The starting design was a nanobody (VHH) modelled against a flavin reductase family protein from Pyrodictiaceae, with all three CDRs touching the target. Every structure and binding outcome here was computed rather than measured.

Target sequence: MVYTRVAQENLYKLFHPRPVYIVAAGTPEKHSFMAIAWLSPLSEDPPRIMAAFGKESFTYQLIKEHGVFSVNILDVKEYEFIFKAGTVSGKDVDKEKLLGAKLVYTDTGAPRLEKPEPIAWVEAKVFKILDDVAEDVDLVIADILAAYAKPKLFNERYGWVLKEARIPLHVSGRVFTTISGFYMARG

Starting nanobody: QVQLVETGGGLVQPGGSLRLSCTASGFTFSDYWMNWVRQAPGKGLEWLSRISQSGDYTKYADSVKGRFTISRDNAKNTLYLQMNSLQPDDTAVYFCARDLFAHSFSPGDLDSWGQGTQVTVSS

Backbone model:
């Protein structure tokens, strides 16, 4: 037996580990944040990302309502915070207080994390929503309006300084990891 | 404290039906996806079905698709599993479990479980 068939409920795990981020949306009066791993760059011109959000996610409803959100990149040391952000609904609770977080508001009016302190953050504006591609998620395409990164951790020529910037990767469930090595192609 | 209590198990003849209930307390039930899982004697855990917060999205394992129906009543904090056309291979302890995540982060991480209810299918 060379290969085994992967059960449908486990198919997504073949595409993990994946980088995991915190998305924040809303206003000072009504806001939330959540963890997301199903987010990817889409295009360089114009600069866009794509992300899959659960149709019934509270943070996603705020994204639809306001049309703007932030993407916040944390160090893997914050994995407990990332886990809780992805598992506690902000619908009826103050997630900032509950999780010991602090939000500040960007030029677009969208919140972004101040605490835990991100190593980078991105201002995003919804460009298009595809709501007919899956039963459980919507596909959001968003313009990157601006992005900011800590200069010691992000080199504009090479990207993340992986010895210092420990990008969180979500494996499955409660399990997180980060990059432990790298390889350089020759030729 | 999160609590999940399954009821409705019992002995049933092949081809029969049972309806399982799971009453939830200690958390905002309507904020979470919920799942049914079973464990047959001497076997590992088998995921059966899950349901979204509103109940609008459901998913089933191939082994029970067409025979089992998951549903929820958020006003009563109760999850249901309607099981039809039961066969001896459906004999197991059935558990309800709270799902920690939406799909876009980590679907299927079950953090809280009930004590289980025994279903026995025998002539």
């Amino acid at each position: 037996m060379v290969y085994t068939r992967v059960a449908q409920e486990n198919l997504y795990k073949l595409f993990h580990p994946r980088p995991v981020y915190i998305v924040a949306a809303g206003t000072p009066e009504k806001h939330s944040f959540m963890a997301i791993a199903w987010l990817s760059p889409l295009s360089e011109d114009p600069p866009r990302i794509m992300a899959a959000f659960g149709k019934e996610s509270f943070t996603y409803q705020l994204i639809k309502e306001h049309g703007v959100f932030s993407v916040n990149i944390l160090d893997v040391k914050e994995y407990e915070f990332i886990f809780k952000a992805g598992t506690v609904s902000g619908k009826d609770v103050d997630k900032e207080k509950l999780l010991g977080a602090k939000l500040v508001y960007t030029d677009t009016g969208a919140p972004r994390l101040e605490k835990p302190e991100p190593i980078a953050w991105v201002e995003a504006k919804v460009f298009k929503i595809l709501d007919d591609v899956a039963e459980d998620v919507d596909l959001v395409i968003a313009d990157i309006l601006a992005a900011y990164a800590k200069p010691k951790l992000f080199n504009e020529r090479y990207g993340w300084v992986l010895k210092e910037a420990r990008i969180p990767l979500h494996v499955s469930g409660r399990v997180f990891t980060t990059i432990s090595g790298f390889y350089m192609a020759r030729g | 404290q999160v609590q999940l209590v399954e009821t409705g198990g019992g002995l049933v003849q092949p081809g029969g039906s049972l309806r399982l209930s799971c009453t939830a307390s200690g958390f905002t039930f309507s904020d979470y996806w919920m799942n049914w899982v079973r464990q047959a004697p001497g076997k590992g855990l088998e995921w059966l079905s899950r349901i979204s917060q509103s109940g609008d999205y459901t998913k089933y394992a191939d082994s029970v698709k067409g025979r089992f129906t998951i549903s929820r009543d958020n006003a009563k904090n109760t999850l249901y599993l309607q099981m039809n056309s039961l066969q001896p291979d459906d004999t197991a302890v059935y558990f309800c479990a709270r799902d920690l995540f939406a799909h876009s982060f980590s679907p299927g991480d079950l953090d809280s479980w009930g004590q289980g209810t025994q279903v026995t299918v025998s002539s």

With each chain numbered sequentially, not by an antibody scheme, CDR1 lay beside target Thr87 and Ser89, and CDR2 hydrogen-bonded to target Glu56. CDR3 supplied most of the hydrophobic contact: its Leu100 and Phe101 rested against target Phe83 and Thr87, and its Phe105 reached a largely nonpolar patch. Each trial mutated the best design so far, called the parent.

Trial 1 made Phe105→Asp in CDR3, where the ring had touched target Val20, Ala35, Ile82, Gly86, His170 and Phe176. Predicted affinity worsened sharply, and the parent stayed. The variant could not be placed on the target with confidence, so its contacts were unknown. Burying a carboxylate among those mostly nonpolar residues was probably too costly.

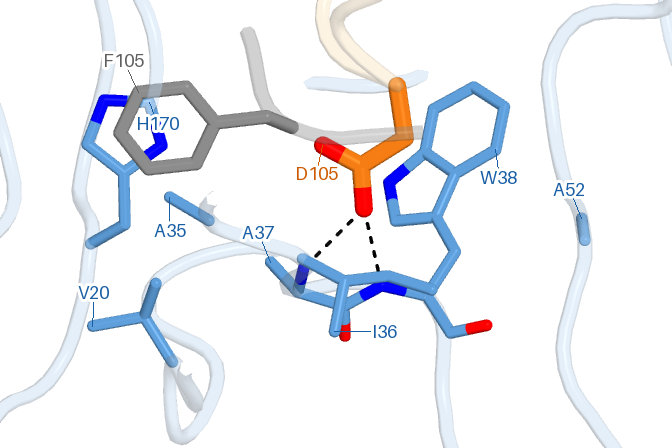
Phe105→Asp is shown with the old side chain gray, the new one orange, and target residues including Val20, Ala35 and His170 blue. Each close-up shows one of several predicted models, with close polar atoms joined by dashes; the description keeps to bonds found in a majority of the models.

Trial 2 made His103→Glu in CDR3, replacing a histidine that lay against target Asp136 and hydrogen-bonded to it. The variant was predicted to be better able to bind and became the parent. Glu103 contacted target Met34 and hydrogen-bonded to target Ser57 and Thr59, whose hydroxyl groups likely suited a carboxylate. Elsewhere, binder Asp31 gained a salt bridge to target Lys91 and binder Ala102 settled against target Val88 and Ser89, although binder Leu100 and Phe105 lost some packing.

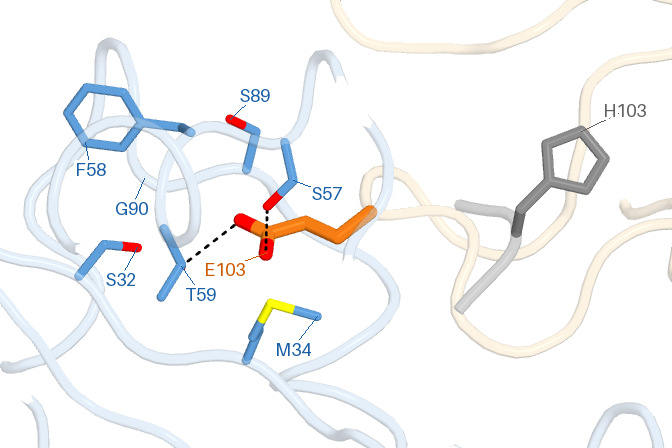
His103→Glu is shown near target Met34, Ser57 and Thr59, with the old binder laid onto the new pose.

In trial 3, Phe101→Gly replaced a CDR3 ring that touched target Phe83, Gly86, Thr87 and Gly173. Computed affinity was greatly diminished versus the parent, which was kept. Gly101 only grazed target Gly86 and Thr87, and the salt bridge to target Lys91 disappeared. Lost aromatic packing was the likely cause, perhaps compounded by a more flexible loop.

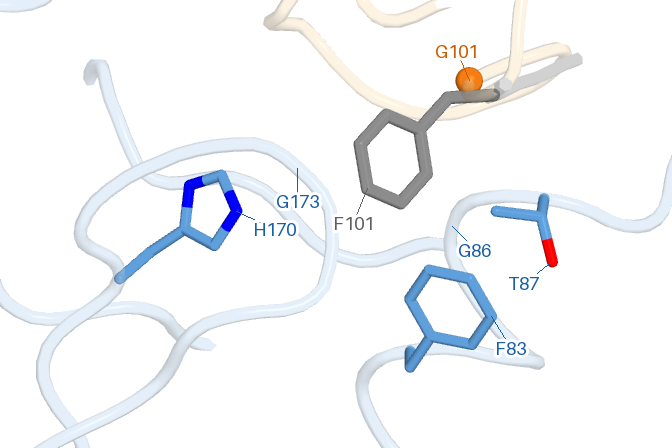
Phe101→Gly is shown with target Phe83, Thr87 and Gly173.

Trial 4 combined Tyr32→His in CDR1 with Ser104→Thr and Ser106→Pro in CDR3. Tyr32 had hydrogen-bonded to the backbone of target Thr87 and Ser106 to target Tyr12, while Ser104 had no consistent partner. The set was predicted to be about neutral for binding and was not kept. His32 hardly reached target Thr87, Thr104 hydrogen-bonded to the backbone of target Ala35, and Pro106 rested against target Tyr12 and Trp38. Gains in CDR3 may have offset a loss in CDR1.

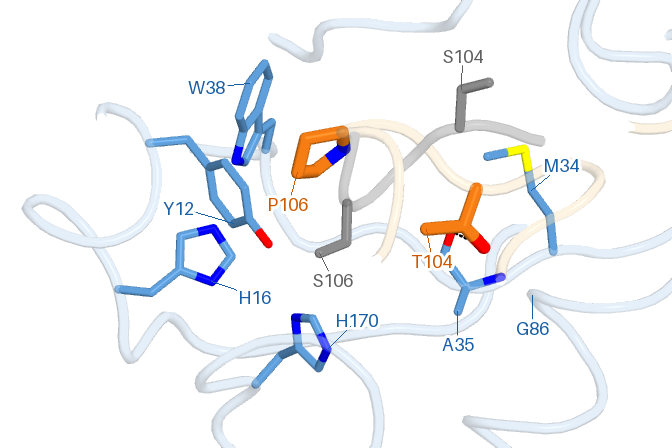
Ser106→Pro and Ser104→Thr are shown with target Tyr12, Ala35 and Trp38.

Trial 5 paired the same Ser104→Thr and Ser106→Pro with Asp56→Ala in CDR2, where the aspartate had sat near the like charge of target Glu56. Modelled affinity improved, and all three mutations entered the parent. Ala56 made little contact, Thr104 packed against and hydrogen-bonded to target Ala35, and Pro106 again met target Tyr12 and Trp38. Relief of charge repulsion plausibly helped, but this variant also retained Tyr32, so the comparison with trial 4 did not isolate any one mutation.

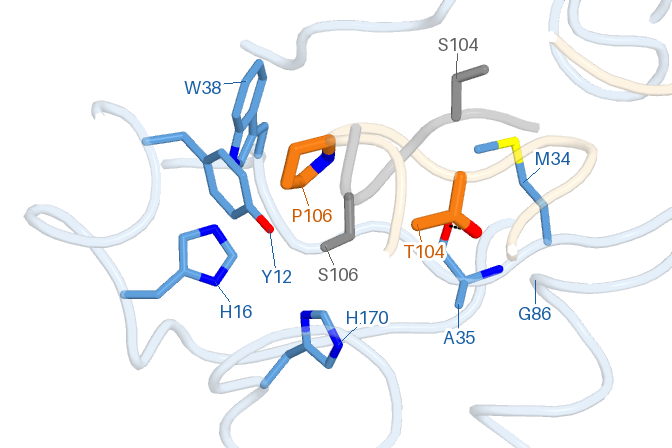
Ser106→Pro and Ser104→Thr are shown in this variant beside target Tyr12, Met34, Ala35 and Trp38.

Trial 6 made Glu103→Asp. In the parent, the glutamate touched target Met34, Phe58 and Ser89 and hydrogen-bonded to target Ser57, Thr59, Gly86 and Gly90. The variant was expected to be about as able to bind, so Glu103 stayed. Asp103 gave up some contacts but kept those to target Met34, Ser57, Thr59 and Gly86, and added a salt bridge to target Lys95. The carboxylate seemed to matter more than side-chain length.

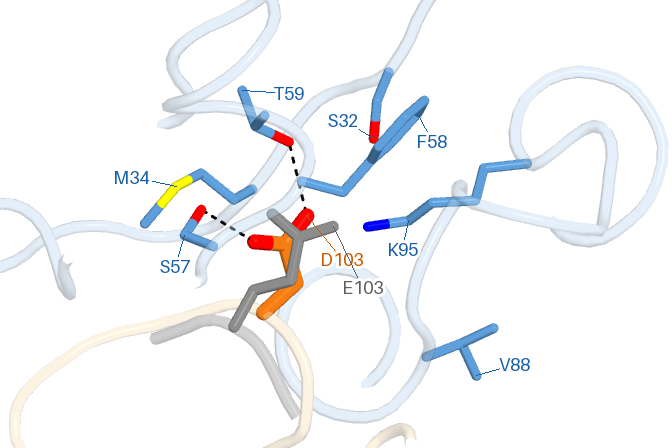
Glu103→Asp is shown with target Met34, Ser57, Thr59 and Lys95.

In trial 7, Asp111→Glu lengthened a CDR3 residue that formed a salt bridge with target Arg174. Predicted affinity was roughly retained, and the parent was unchanged. Glu111 made the same bridge, suggesting that the flexible arginine could accommodate either acid.

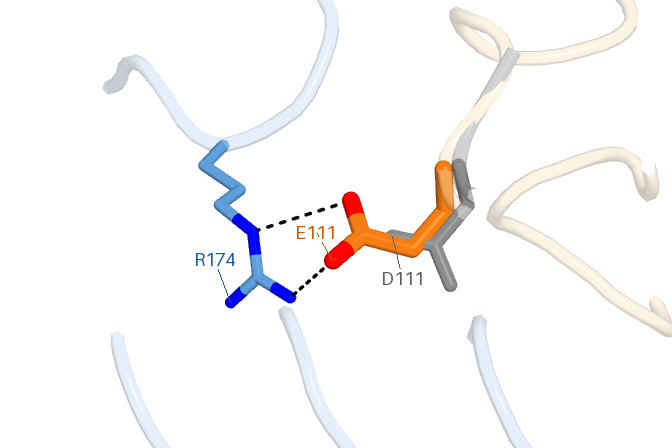
Asp111→Glu is shown beside target Arg174.

Trial 8 made Phe101→Asp, at a ring then touching target Phe83, Gly86, Thr87 and His170. The mutation was computed to be strongly unfavorable for binding and was dropped. Asp101 only brushed target Gly86 and Thr87. Since glycine had fared similarly, the missing ring was a simpler explanation than the added charge.

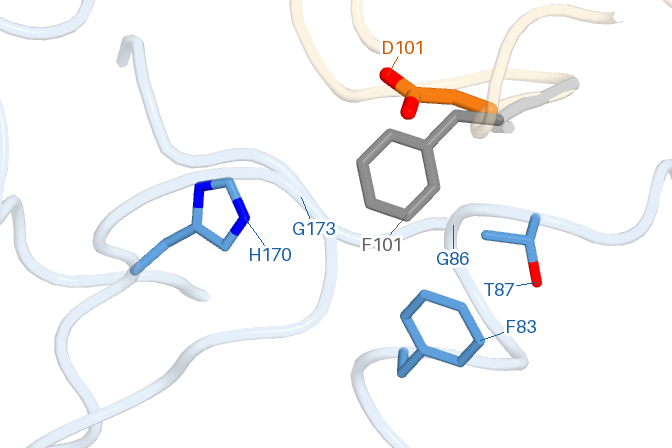
Phe101→Asp is shown with target Phe83, Gly86, Thr87 and His170.

Trial 9 made Thr104→Ser, restoring the starting residue where threonine had packed against target Ala35 and hydrogen-bonded to its backbone. Predicted affinity improved, and this became the parent. Ser104 made the same contacts, so they did not explain the gain. Removing the methyl group may have let the loop settle differently: binder Glu103 now packed against target Ser57, and binder Phe105 against target Val20. In CDR1, Ser30 gained a hydrogen bond to target Lys91, while some packing was lost elsewhere.

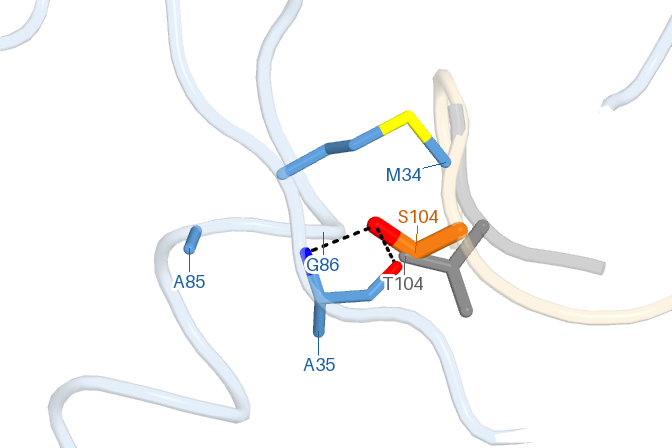
Thr104→Ser is shown with target Met34, Ala35, Ala85 and Gly86.

In trial 10, Ala102→His changed a CDR3 residue that touched target Val88 and Ser89 and shared a backbone hydrogen bond with target Gly86. The variant was predicted to be far less able to bind and was set aside. His102 held no lasting contact, and neighboring Glu103 lost its bonds to target Gly86 and Lys95. The ring probably did not fit where the methyl group had, pushing this stretch of the loop away.

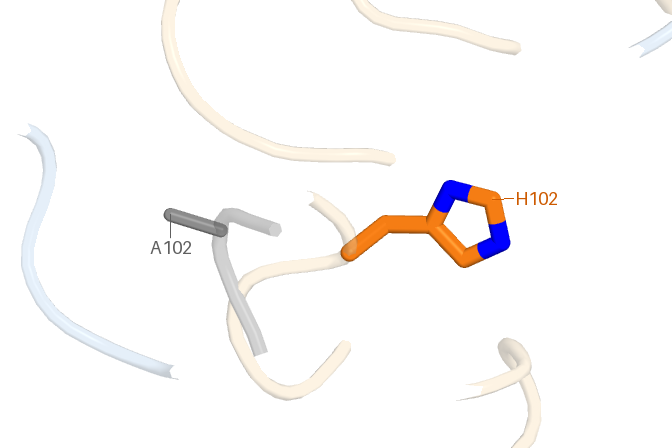
Ala102→His is shown with the old binder laid onto the new pose and no target residue close enough to draw.

Trial 11 made Asp31→Asn in CDR1. The aspartate had touched target Ser89 and formed a salt bridge with target Lys91, while lying near the like charge of target Asp92. Computed affinity stayed about level, and the parent was kept. Asn31 still touched target Ser89 and now hydrogen-bonded to target Asp92. Trading a repulsion for a hydrogen bond may have paid for the lost salt bridge.

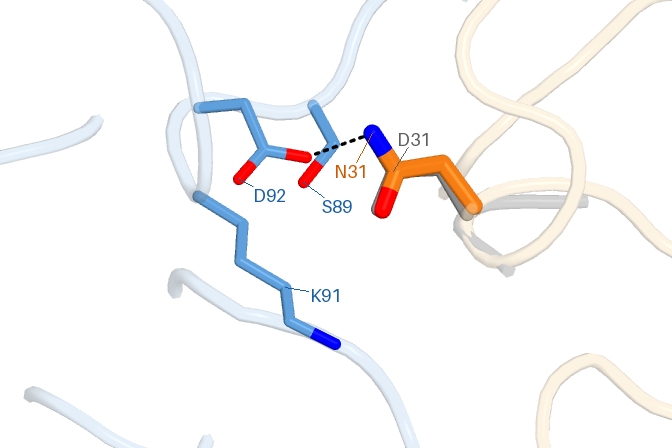
Asp31→Asn is shown with target Ser89, Lys91 and Asp92.

Trial 12 changed the same aspartate, with the same partners, through Asp31→Gly. This was predicted to be unfavorable for binding and was not carried forward. Gly31 made no salt bridge and scarcely met target Ser89. Asparagine had managed without the bridge, so the likely problem was losing the packing as well, with no polar side chain to compensate.

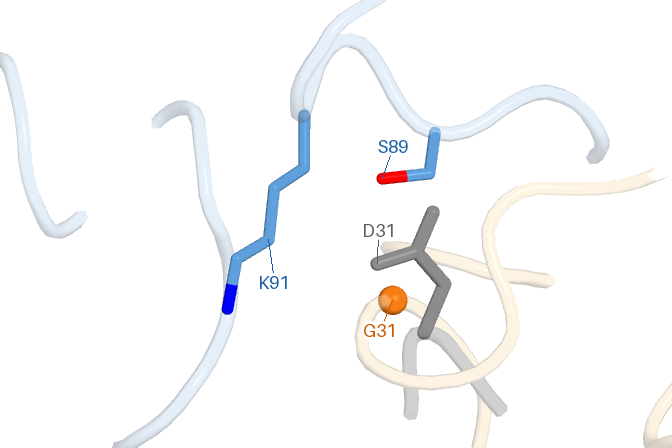
Asp31→Gly is shown with target Ser89 and Lys91.

In trial 13, Ser104→Gly replaced the serine that rested on target Ala35 and hydrogen-bonded to its backbone. Modelled affinity was roughly maintained, and Ser104 stayed. Gly104 only skimmed target Met34, Ala35 and Ile36, while other CDR3 residues picked up contacts, including a hydrogen bond from Asp109 to target Tyr12. The hydroxyl appeared dispensable, and together with the threonine result this suggested that small size mattered more.

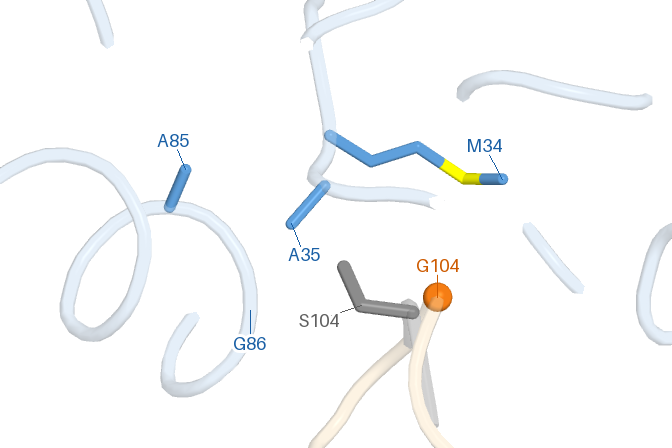
Ser104→Gly is shown with target Met34, Ala35, Ala85 and Gly86.

Trial 14 combined Tyr32→Ala, Leu100→Trp and Ala102→Leu. Tyr32 had hydrogen-bonded to the backbone of target Thr87, Leu100 had touched target Phe83, Thr87 and Arg174, and Ala102 had sat against target Gly86, Val88 and Ser89. Predicted affinity fell far below that of the parent, which was retained. No reliable pose emerged. Crowding at position 102 would fit the histidine result, but any of the three mutations could have contributed.

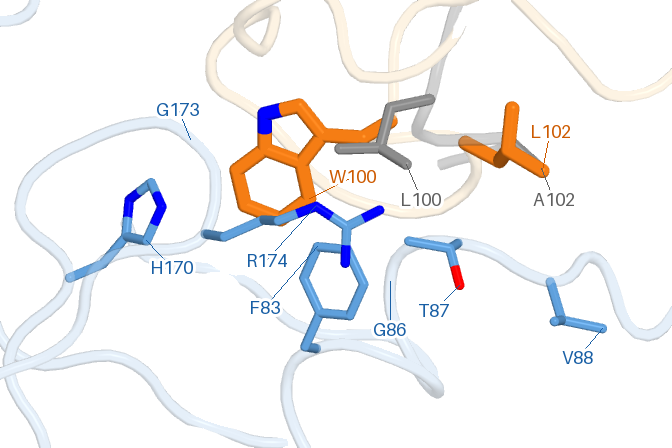
Leu100→Trp and Ala102→Leu are shown with target Phe83, Thr87, Val88 and Arg174.

Trial 15 made Pro106→Ser, restoring the starting residue where proline had lain against target Tyr12 and Trp38. The change was computed to be unfavorable for binding, so Pro106 stayed. Ser106 still touched the tyrosine but no longer the tryptophan. This single mutation showed proline's own contribution, probably from fitting its ring against the aromatic pair and perhaps from stiffening the loop.

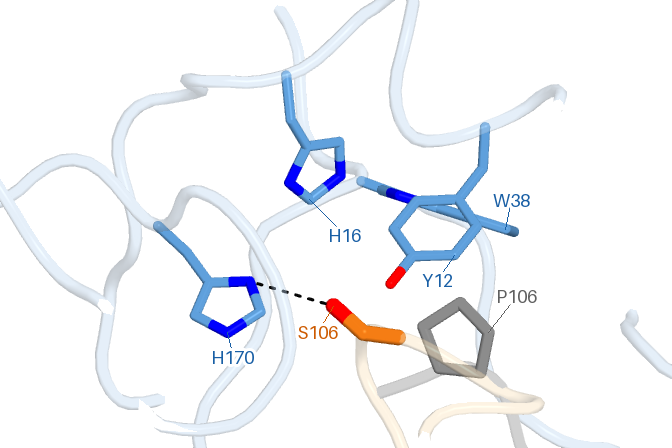
Pro106→Ser is shown with target Tyr12, His16, Trp38 and His170.

Trial 16 made Glu103→Met. The glutamate had touched target Met34, hydrogen-bonded to target Ser57, Phe58, Thr59 and Gly86, and formed a salt bridge with target Lys95. Predicted affinity worsened greatly, and the parent stood. Met103 made only glancing contact with target Met34, Ser57 and Gly86. Methionine offered similar reach without the carboxylate, so the loss of that polar network was the likely cause.

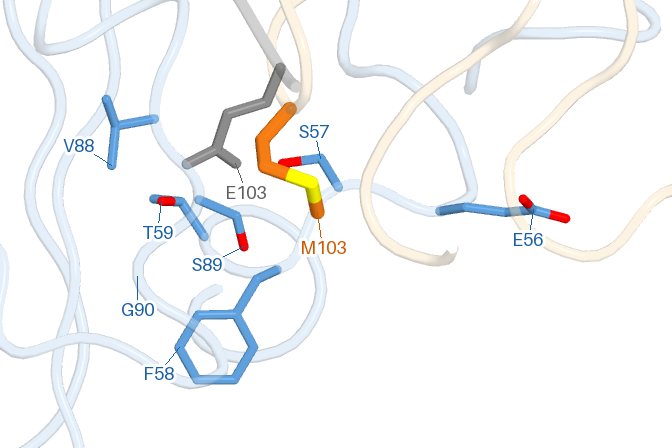
Glu103→Met is shown with target Ser57, Phe58, Thr59 and Ser89.

The best design overall was the one from trial 9. It differed from the start by Asp56→Ala, His103→Glu and Ser106→Pro, and it was predicted to bind far better, with a confidently modelled interface.

Final nanobody: QVQLVETGGGLVQPGGSLRLSCTASGFTFSDYWMNWVRQAPGKGLEWLSRISQSGAYTKYADSVKGRFTISRDNAKNTLYLQMNSLQPDDTAVYFCARDLFAESFPPGDLDSWGQGTQVTVSS

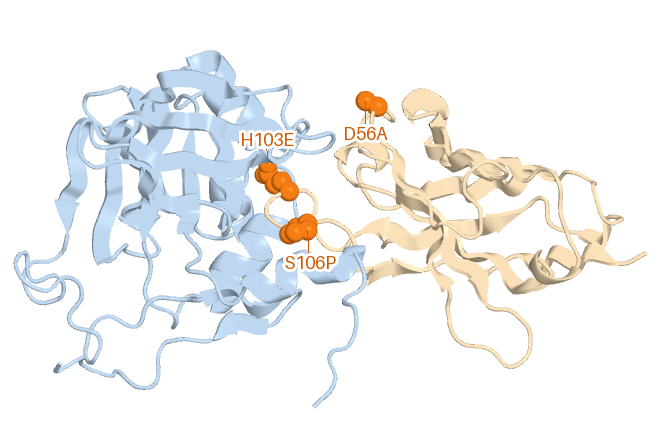
The whole final complex is shown with the target pale blue, the binder pale orange and the side chains that differ from the start as orange spheres.

Against this target, the predictions favored an interface carried by CDR3. They preferred phenylalanine at binder position 101, against target Phe83 and Thr87, and at 105, against target Val20, Ala35 and His170. Between those rings they favored a carboxylate at 103, either Glu or Asp, facing target Ser57, Thr59 and Lys95. Small residues suited its flanks, with Ala at 102 and Ser or Gly at 104, and proline at 106 suited target Tyr12 and Trp38.

The edges were more tolerant, accepting Asp or Asn at binder position 31 and Asp or Glu at 111. A neutral residue at 56, near target Glu56, was plausibly useful but never tested alone. The changes to avoid, by these predictions, were trading either phenylalanine for a small or acidic residue, adding bulk at 102, removing the carboxylate at 103, replacing Pro106 with serine and stripping the side chain from 31.